Fitting an antibody to a charged helical face of a Streptomyces ferredoxin

An antibody facing this site has to handle two kinds of chemistry at once. The target's helices present positively charged arginines and a lysine alongside an exposed tyrosine and patches of leucine, valine, alanine and proline. Charged groups need water or a polar partner, while nonpolar surfaces favor close cover, and here the two lie side by side.

The target is a ferredoxin from Streptomyces, or possibly one domain of it: MAETTTPTDVPTGALPLPLPALGMLSDAHRRGSRCAWCSTALTAETAVDAGERTAEDGGQLFPRGCRRCAAVAAYRLLQQHAPACDVCKVSAACPTAVAAVRLMREGGL

The binder is an antibody Fv with these starting heavy and light chains: VH: QVQLQESGAELVRPGASVKLSCKASGYTFTNSLMNWVKQRPGQGLEWIGNIYPKNGSTNYNQKFKDKATLTVDKSSNTAYIQLSSPTSEDSAVYYCTRLDDDDSYWGQGTTLTVSA VL: DIQLTQSPALMSASPGEKVTMTCSASSSSYGRYWYQQKPRSSPKPWIYLIDRLQSGVPARFSGSGSGTSYSLTISSMEAEDAATYYCQQDFIFTYTFGGGTKLELK

This is the structural model for those sequences.
Amino acid sequence: MAETTTPTDVPTGALPLPLPALGMLSDAHRRGSRCAWCSTALTAETAVDAGERTAEDGGQLFPRGCRRCAAVAAYRLLQQHAPACDVCKVSAACPTAVAAVRLMREGGL
Amino acid sequence: QVQLQESGAELVRPGASVKLSCKASGYTFTNSLMNWVKQRPGQGLEWIGNIYPKNGSTNYNQKFKDKATLTVDKSSNTAYIQLSSPTSEDSAVYYCTRLDDDDSYWGQGTTLTVSA
Amino acid sequence: DIQLTQSPALMSASPGEKVTMTCSASSSSYGRYWYQQKPRSSPKPWIYLIDRLQSGVPARFSGSGSGTSYSLTISSMEAEDAATYYCQQDFIFTYTFGGGTKLELK
Repeated sequence: MAETTTPTDVPTGALPLPLPALGMLSDAHRRGSRCAWCSTALTAETAVDAGERTAEDGGQLFPRGCRRCAAVAAYRLLQQHAPACDVCKVSAACPTAVAAVRLMREGGL
Repeated sequence: QVQLQESGAELVRPGASVKLSCKASGYTFTNSLMNWVKQRPGQGLEWIGNIYPKNGSTNYNQKFKDKATLTVDKSSNTAYIQLSSPTSEDSAVYYCTRLDDDDSYWGQGTTLTVSA
Repeated sequence: DIQLTQSPALMSASPGEKVTMTCSASSSSYGRYWYQQKPRSSPKPWIYLIDRLQSGVPARFSGSGSGTSYSLTISSMEAEDAATYYCQQDFIFTYTFGGGTKLELK
């Protein structure tokens, strides 16, 4: 009996950026066709993945943002994360911090 | 609305320890770093350090590491700075400030005068 | 370790003139900010995240920059813009202020 190999169950997806309140998100924001923050239309070349997630209402979200808005959200994430993170206190190599800084730089911060 | 109310002006002798306070309101005190900033008369702003009130963790500017001690009292939403062995170089306005958001919020400043 | 150099330390401008001041860091930072301070007042937030104006800041102000350098520009000087401006940088747990640029009305 041949054993099938399954992919890793833990996604290596994008950093889960803090979103606007769910009531402020349209269907286009939830599908990722418009920036979750400024509502500009996104293309494959312009979009930054803001992290797939399940909303409190049970709906699946595929949020995306423009580079600038994603960079701002990444900075907010870093501000919230670092004071509460023991790794950040002693190391510049915290994976969350490194990912946030990358998004910040890519969006011009 | 966020308010940071600092203690009143202090006049102290050299060497007499002093403790200044900053009472916070209008936000969840434990969720944001509280920063302290020094400004000598006619001079610029110097960051002294900060404290995370949830767990008391501190970060200091190396220049002030042996001068300032930052603490909080979570039950009264109050942050403190204690200055050891004050000299005339410690005469300044001391601000508490929250620097970790779109808006920063500043106390009104406490003037400390160290005179012989 | 991070050092911020503001330049110029002192400048004057007539009403209507364009004003530009700069802040240079010895290494990269995360948050980059500007504050305005007038005599006998606490510093006021002015520009955050390089180029975003705080509420109530006149549209004649702008910020720009990348990497280790950023600037504050006033497109047309007005009398109330005379103040000292400080840049500030955020390095996660630590913060640094520049030495200030004093802007005087000529």

Residues are numbered sequentially along each chain, not by an antibody convention. All structures and shifts in binding described here are computed predictions, not measurements. Each round applies its changes to the reference, the best design so far.

Round 1 makes heavy-chain Asp100→Leu and light-chain Arg52→Phe. The aspartate only grazes target Gln79, and the arginine sits near another positive charge, target Arg68. Predicted affinity rises, and both changes enter the reference. Leu100 now rests on Gln79, Phe52 covers target Arg68 and Val72, and heavy-chain Asp101 settles against target Tyr75. Relief of repulsion and added packing probably help, though their shares cannot be separated.

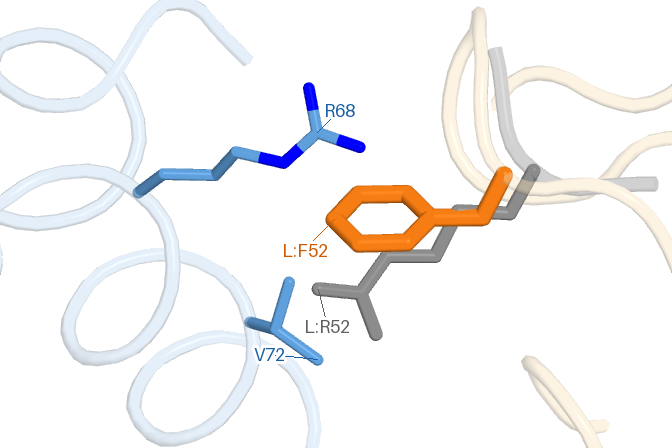
Light-chain Arg52→Phe beside target Arg68 and Val72, with the old side chain gray, the new one orange and target residues blue. In every panel, a dashed line is a polar contact in that particular model; a bond that most other predictions lack is treated as absent in the text.

Round 2 combines heavy-chain Leu100→Glu with light-chain Ser29→Val, Tyr30→Phe and Ile50→Leu. On the target, Leu100 touches Gln79, Ser29 makes a backbone hydrogen bond with Arg105, Tyr30 spans Tyr75, Leu78, Val101 and Met104, and Ile50 meets Leu109. The result is a large predicted loss. Val29 keeps the backbone bond, but Glu100 and Leu50 hardly reach the target, and Phe30 shifts from Tyr75 and Leu78 toward Arg105. Weaker packing in several places may add up.

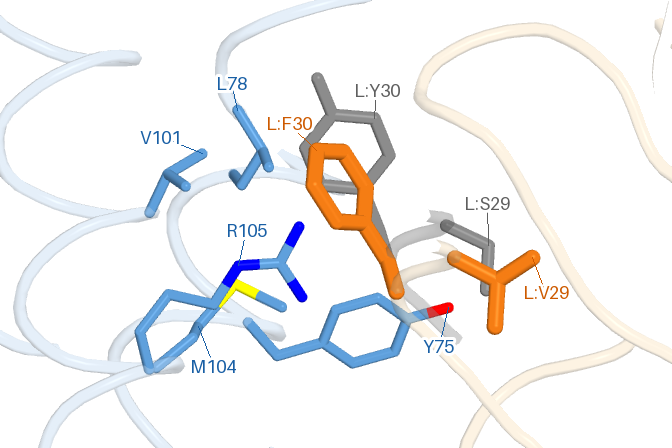
Light-chain Tyr30→Phe and Ser29→Val with target Tyr75, Leu78, Val101, Met104 and Arg105.

Round 3 tries heavy-chain Leu99→Lys and light-chain Phe52→Trp, Asp90→Trp and Phe93→Tyr. Leu99 brushes target Gln79, Phe52 covers Arg68 and Val72, Asp90 hydrogen-bonds to Tyr75, and Phe93 lies on Ala82, Cys88 and Lys89. Predicted affinity falls sharply. Trp52 keeps its partners and Tyr93 bonds to the Cys88 backbone, while Lys99 finds no steady partner. Trp90 trades its hydrogen bond for packing, and heavy-chain Asp101 loses a salt bridge to target Arg76. The added bulk may displace neighboring contacts.

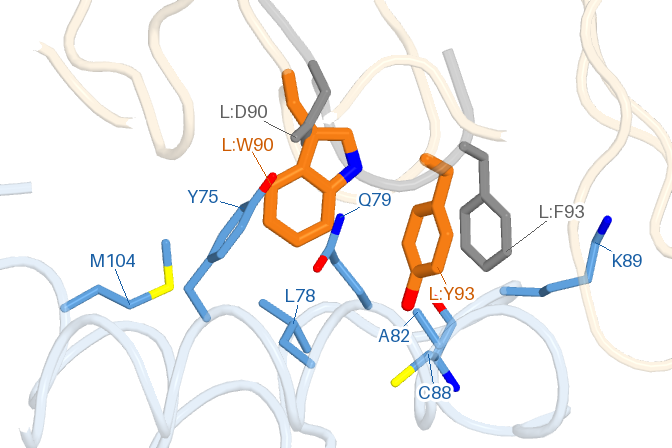
Light-chain Phe93→Tyr and Asp90→Trp among target Tyr75, Leu78, Gln79, Ala82, Cys88 and Lys89.

Round 4 makes light-chain Ser28→Gly, Asp90→Ala, Ile92→Val and Phe93→Met. The old residues respectively skim target Arg105, bond to Tyr75, touch Leu78 and cover the patch around Ala82. The set is predicted to be deleterious. Met93 still packs, on Ala82, Pro83 and Lys89, but Gly28 and Val92 make no lasting contact and Ala90 cannot supply the side-chain hydrogen bond. The shorter residues likely give up useful reach.

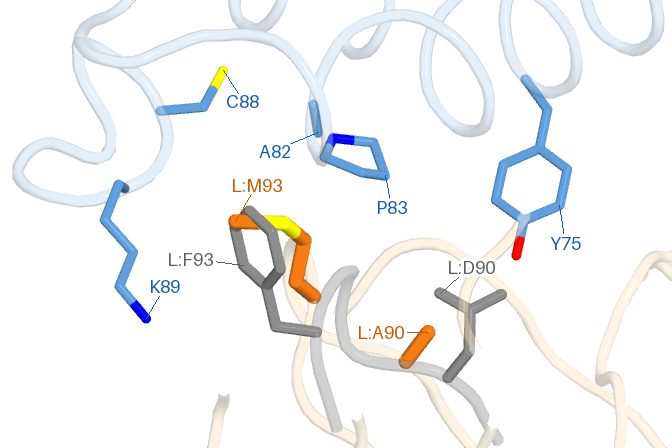
Light-chain Phe93→Met and Asp90→Ala near target Tyr75, Ala82, Pro83, Cys88 and Lys89.

In round 5, light-chain Ser29→Gln and Tyr33→Val replace the backbone partner of target Arg105 and a ring that both packs against and hydrogen-bonds to target Tyr75. Predicted affinity falls. Gln29 only skims Arg105, Val33 loses contact, and heavy-chain Asp101 lets go of target Arg76. Short and nonpolar, valine seems unable to do either of the tyrosine's jobs.

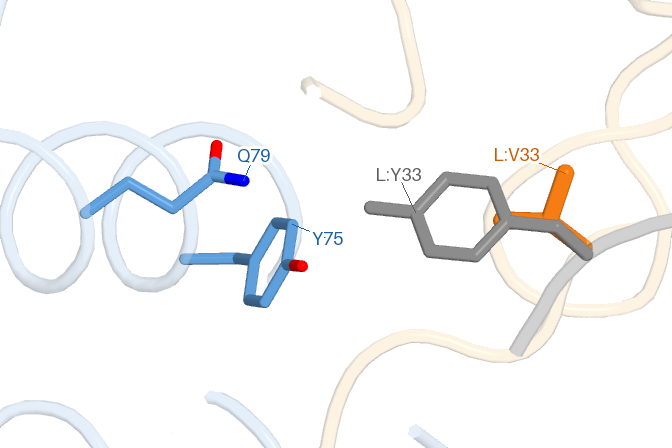
Light-chain Tyr33→Val beside target Tyr75 and Gln79.

Round 6 pairs heavy-chain Leu100→Glu with light-chain Ile92→Tyr, replacing residues that rest on target Gln79 and Leu78. This brings a predicted loss. Glu100 scarcely meets Gln79, while Tyr92 leaves Leu78 for target Ala92 and Ala97, bonding to the Ala92 backbone. The new contacts apparently do not repay those surrendered.

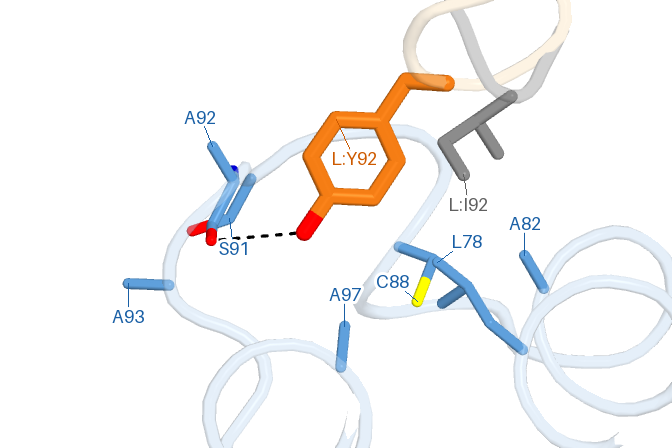
Light-chain Ile92→Tyr with target Leu78, Ala92, Ala97 and their neighbors.

Round 7 makes heavy-chain Asp101→Gln and light-chain Tyr30→Trp, Asp51→Phe and Phe52→Asp. Asp101 and Asp51 form salt bridges with target Arg76 and Arg68 respectively, Tyr30 covers the Leu78 and Val101 patch, and Phe52 lies on Arg68 and Val72. The combination is predicted to be neutral, so the reference stays. Gln101 hydrogen-bonds to Arg76, and Trp30 retains broad packing. Asp52 takes over the Arg68 salt bridge while Phe51 packs on Arg68 and Leu109, suggesting that acid and ring can trade places.

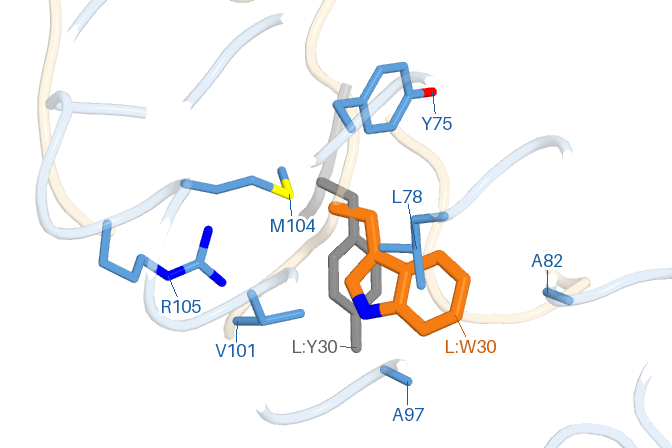
Light-chain Tyr30→Trp against target Tyr75, Leu78, Ala82, Val101 and Met104.

Round 8 brings heavy-chain Tyr52→Thr and light-chain Leu49→Val, Asp90→Glu and Phe93→Arg. On the target, Tyr52 covers Pro83 and Ala84, Leu49 touches Val72, Tyr75 and Leu109, Asp90 bonds to Tyr75, and Phe93 reaches Lys89. The predicted loss is large. No reliable bound arrangement emerges, so contacts cannot explain it, although shrinking packing residues and placing arginine near a lysine are plausible costs.

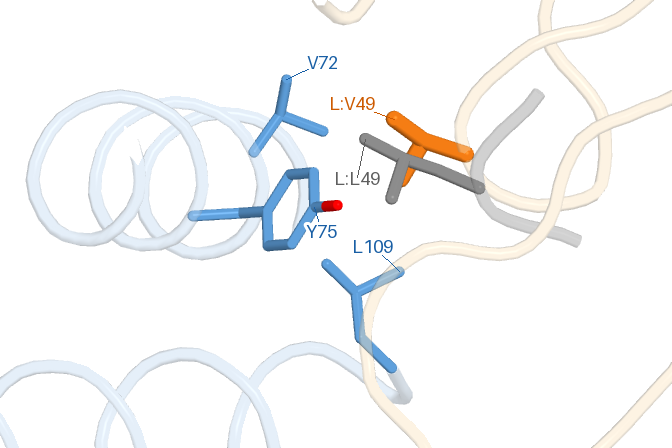
Light-chain Leu49→Val with target Val72, Tyr75 and Leu109.

Round 9 combines light-chain Arg32→Ser and Ile92→Tyr. Arg32 lies near the positive target Arg105 but also hydrogen-bonds to the Leu109 backbone, and Ile92 touches Leu78. The pair is predicted to be deleterious. Ser32 has no stable partner, Tyr92 moves to target Ser91 and Ala92, and heavy-chain Leu100 leaves Gln79. Removing a like charge may not pay when a hydrogen bond goes too, though Tyr92 could equally be responsible.

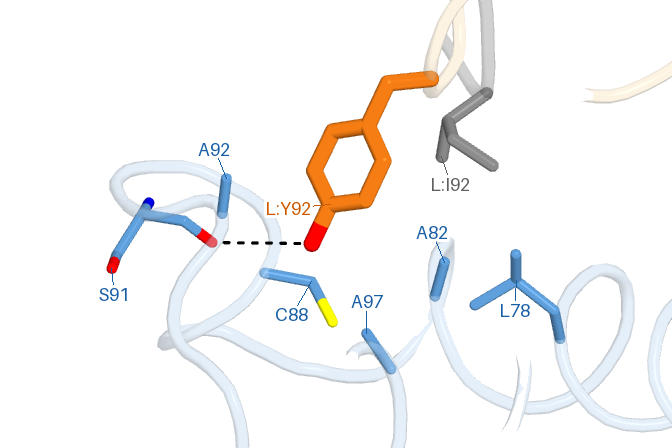
Light-chain Ile92→Tyr near target Leu78, Ser91 and Ala92.

Round 10 tests light-chain Ser29→Gln and Leu49→His, at the backbone bond to target Arg105 and the contact with Val72, Tyr75 and Leu109. Predicted affinity holds about level, and neither change is kept. Gln29 disengages, while His49 preserves packing on Val72 and Tyr75 and makes a backbone hydrogen bond with Arg68. Heavy-chain Asp103 gains a salt bridge to target Arg76, perhaps offsetting losses elsewhere. Since Gln29 is tolerated here, Tyr33→Val looks the likelier cost in round 5.

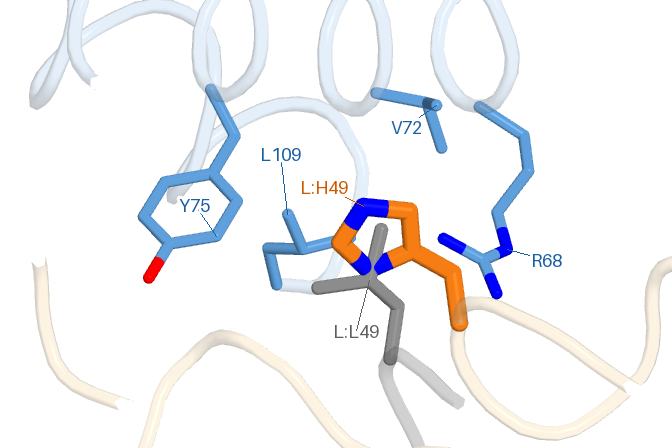
Light-chain Leu49→His with target Arg68, Val72, Tyr75 and Leu109.

In round 11, light-chain Leu49→Glu and Phe93→Val alter the residues covering the target's Val72 and Tyr75 patch and its Ala82, Cys88 and Lys89 patch. Predicted affinity drops steeply. Glu49 retains Val72 and makes a backbone bond with Arg68 but loses Tyr75 and Leu109, and Val93 makes only glancing contact. Heavy-chain Asp101 also releases target Tyr75 and Arg76. A carboxylate is probably ill suited to the largely nonpolar surroundings of position 49.

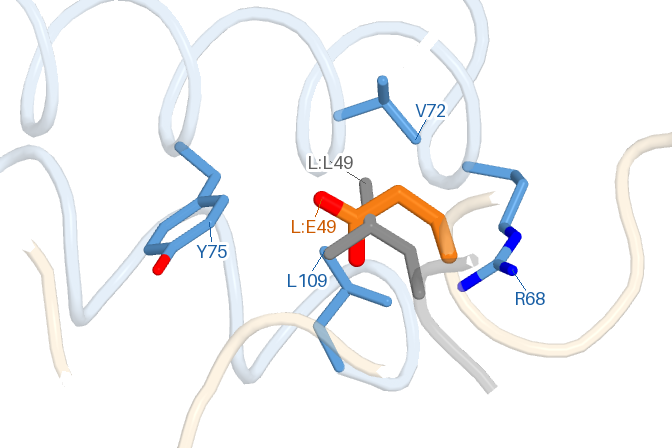
Light-chain Leu49→Glu beside target Arg68, Val72, Tyr75 and Leu109.

Round 12 pairs light-chain Phe93→Val with Ser29→Val, again altering the contacts around target Ala82 and Arg105. The predicted effect is neutral, leaving the reference in place. Val29 preserves the backbone bond, Val93 packs on Ala82, and heavy-chain Thr58 gains a backbone bond with target Lys89. Position 93 appears not to require a ring, which points toward Glu49 as the main liability in round 11.

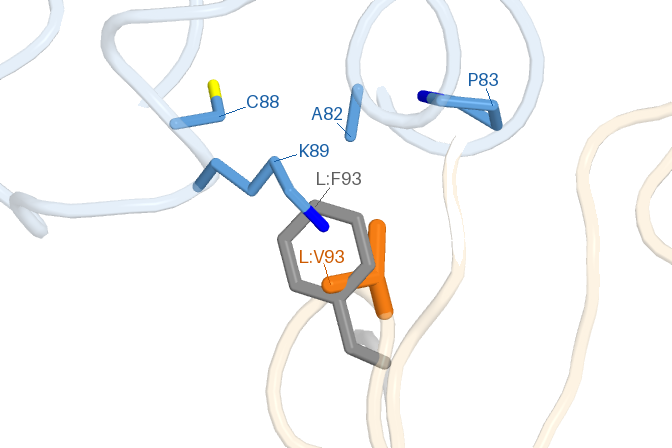
Light-chain Phe93→Val near target Ala82, Pro83, Cys88 and Lys89.

Round 13 makes heavy-chain Tyr52→Ser and Asp102→Glu with light-chain Ser29→Ala and Tyr30→Gly. The tyrosines cover the target's Pro83 and Val101 patches, Asp102 forms a salt bridge with Arg76, and Ser29 bonds to Arg105. A large predicted loss follows. The complex cannot be modelled with confidence, so any cause is conjecture, but removing both rings strips away much packing surface.

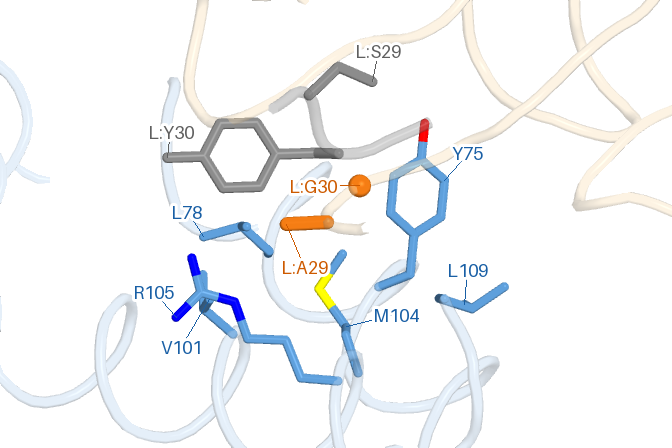
Light-chain Tyr30→Gly and Ser29→Ala with target Tyr75, Leu78, Val101, Met104 and Arg105.

Round 14 introduces heavy-chain Ser57→Arg and light-chain Ser28→Arg, Gly31→Asp and Phe52→Leu. Ser57 hydrogen-bonds to target Lys89, Ser28 and Gly31 graze Arg105 and Tyr75 respectively, and Phe52 covers Arg68 and Val72. The set is predicted to be strongly deleterious. Arg57 gains a salt bridge to target Asp86, but Arg28 brings positive charge near Arg105 and Leu52 loses most of its contact. Asp31 presses on Tyr75 as light-chain Tyr33 stops packing there. Repulsion and lost packing likely outweigh the new bridge.

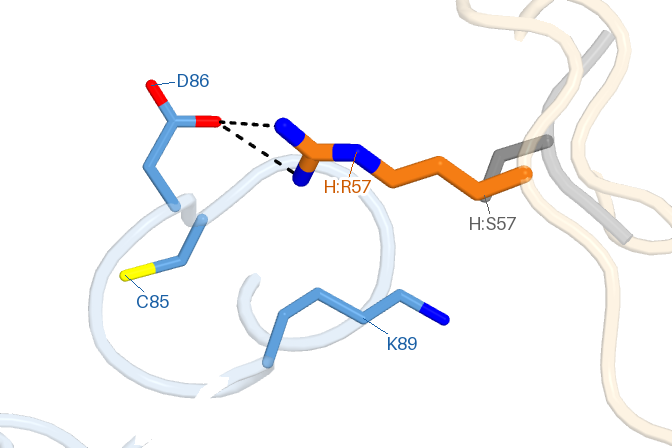
Heavy-chain Ser57→Arg beside target Cys85, Asp86 and Lys89.

Round 15 combines heavy-chain Ser32→Tyr, Asp102→Ser and Ser104→Thr with light-chain Phe93→Leu. Neither serine steadily touches the target, Asp102 pairs with Arg76, and Phe93 lies on Ala82, Cys88 and Lys89. The set is predicted to be beneficial and becomes the reference. Tyr32 and Thr104 remain out of steady contact, and Leu93 fits against Ala82, Pro83 and Lys89. Ser102 gives up the Arg76 bridge, but heavy-chain Asp103 takes it over, Leu100 adds packing on Arg76, and Thr58 makes a backbone bond with Lys89. Light-chain Tyr30 loses target Tyr75 and Leu78. The gain may come from a resettled interface, and no single change can be credited.

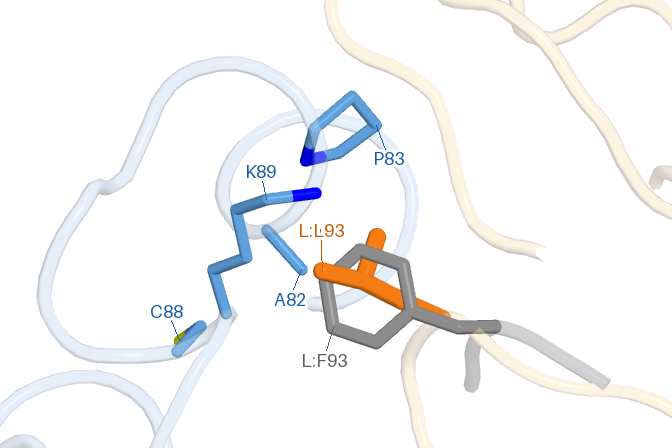
Light-chain Phe93→Leu with target Ala82, Pro83, Cys88 and Lys89.

Round 16 makes light-chain Ser28→Ala, Phe52→Ile, Asp90→Thr and Tyr95→Leu. Ser28 and Tyr95 lightly touch target Arg105 and Gln79, Phe52 covers Arg68 and Val72, and Asp90 packs and bonds with Tyr75. Predicted affinity declines. Ala28 stays peripheral, Leu95 loses contact, Thr90 keeps only the hydrogen bond, and Ile52 merely brushes Val72. Heavy-chain Asp101 loses its Arg76 bridge. Like leucine, isoleucine at position 52 seems to cover less than a ring does.

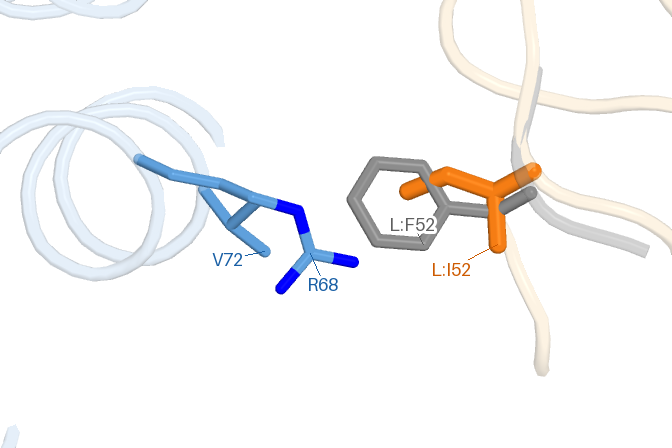
Light-chain Phe52→Ile beside target Arg68 and Val72.

Round 17 tries heavy-chain Leu33→Trp and Tyr52→Phe with light-chain Ser29→Trp and Asp51→Glu. The heavy-chain pair rests on target Pro83, Ser29 bonds to Arg105, and Asp51 forms a salt bridge with Arg68. Predicted affinity falls a long way. No dependable binding geometry is found. Crowding by the tryptophans is possible, but there are no contacts to confirm it.

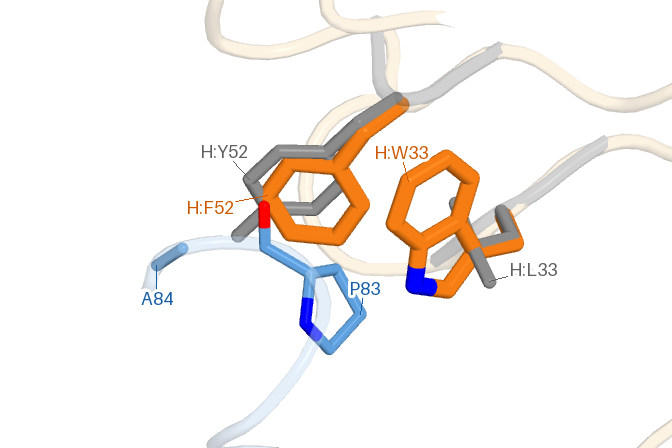
Heavy-chain Tyr52→Phe and Leu33→Trp near target Pro83 and Ala84, with the variant overlaid on the earlier design's pose.

The best design is the reference from round 15, carrying heavy-chain Ser32→Tyr, Asp100→Leu, Asp102→Ser and Ser104→Thr and light-chain Arg52→Phe and Phe93→Leu. Its predicted gain over the start is large, and its modelled interface is moderately confident.

Its sequence is: VH: QVQLQESGAELVRPGASVKLSCKASGYTFTNYLMNWVKQRPGQGLEWIGNIYPKNGSTNYNQKFKDKATLTVDKSSNTAYIQLSSPTSEDSAVYYCTRLLDSDTYWGQGTTLTVSA VL: DIQLTQSPALMSASPGEKVTMTCSASSSSYGRYWYQQKPRSSPKPWIYLIDFLQSGVPARFSGSGSGTSYSLTISSMEAEDAATYYCQQDFILTYTFGGGTKLELK

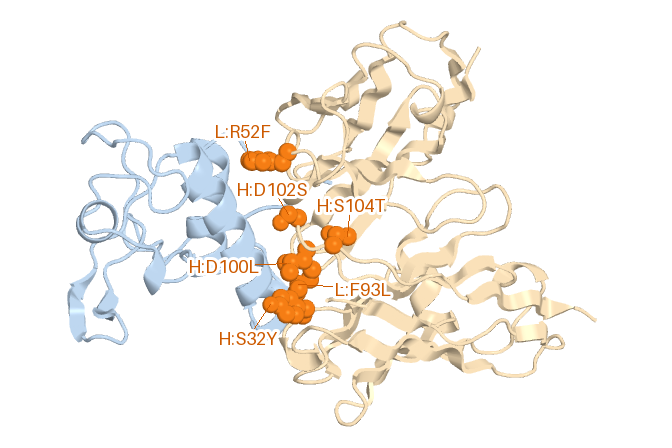
The whole final complex, with the target pale blue, the binder pale orange and side chains that differ from the start as orange spheres.

Because the changes came in groups, the lessons about single positions are inferences. Around target Tyr75, the predictions favor light-chain Tyr33 and Asp90 for hydrogen bonding and packing, with an uncharged residue of about leucine's size at light-chain 49. Target Arg68 suits an acid and an aromatic ring at light-chain 51 and 52, in either order. Target Arg76 pairs with heavy-chain Asp101 and Asp103, while nonpolar Leu100 covers it and Gln79. Toward target Pro83 and Lys89, the favored arrangement keeps heavy-chain Leu33 and Tyr52, small polar residues at heavy-chain 57 to 59, and a medium-sized nonpolar side chain at light-chain 93. On the light chain, it also retains Ile92, a large ring at 30 facing target Val101, and Arg32 and Ile50 against target Leu109.

The predictions disfavor adding positive charge beside the target's arginines, putting acids at light-chain 49 or heavy-chain 100, and shrinking the packing tyrosines. A new hydrogen bond or salt bridge is not expected to help if close packing is lost along the way.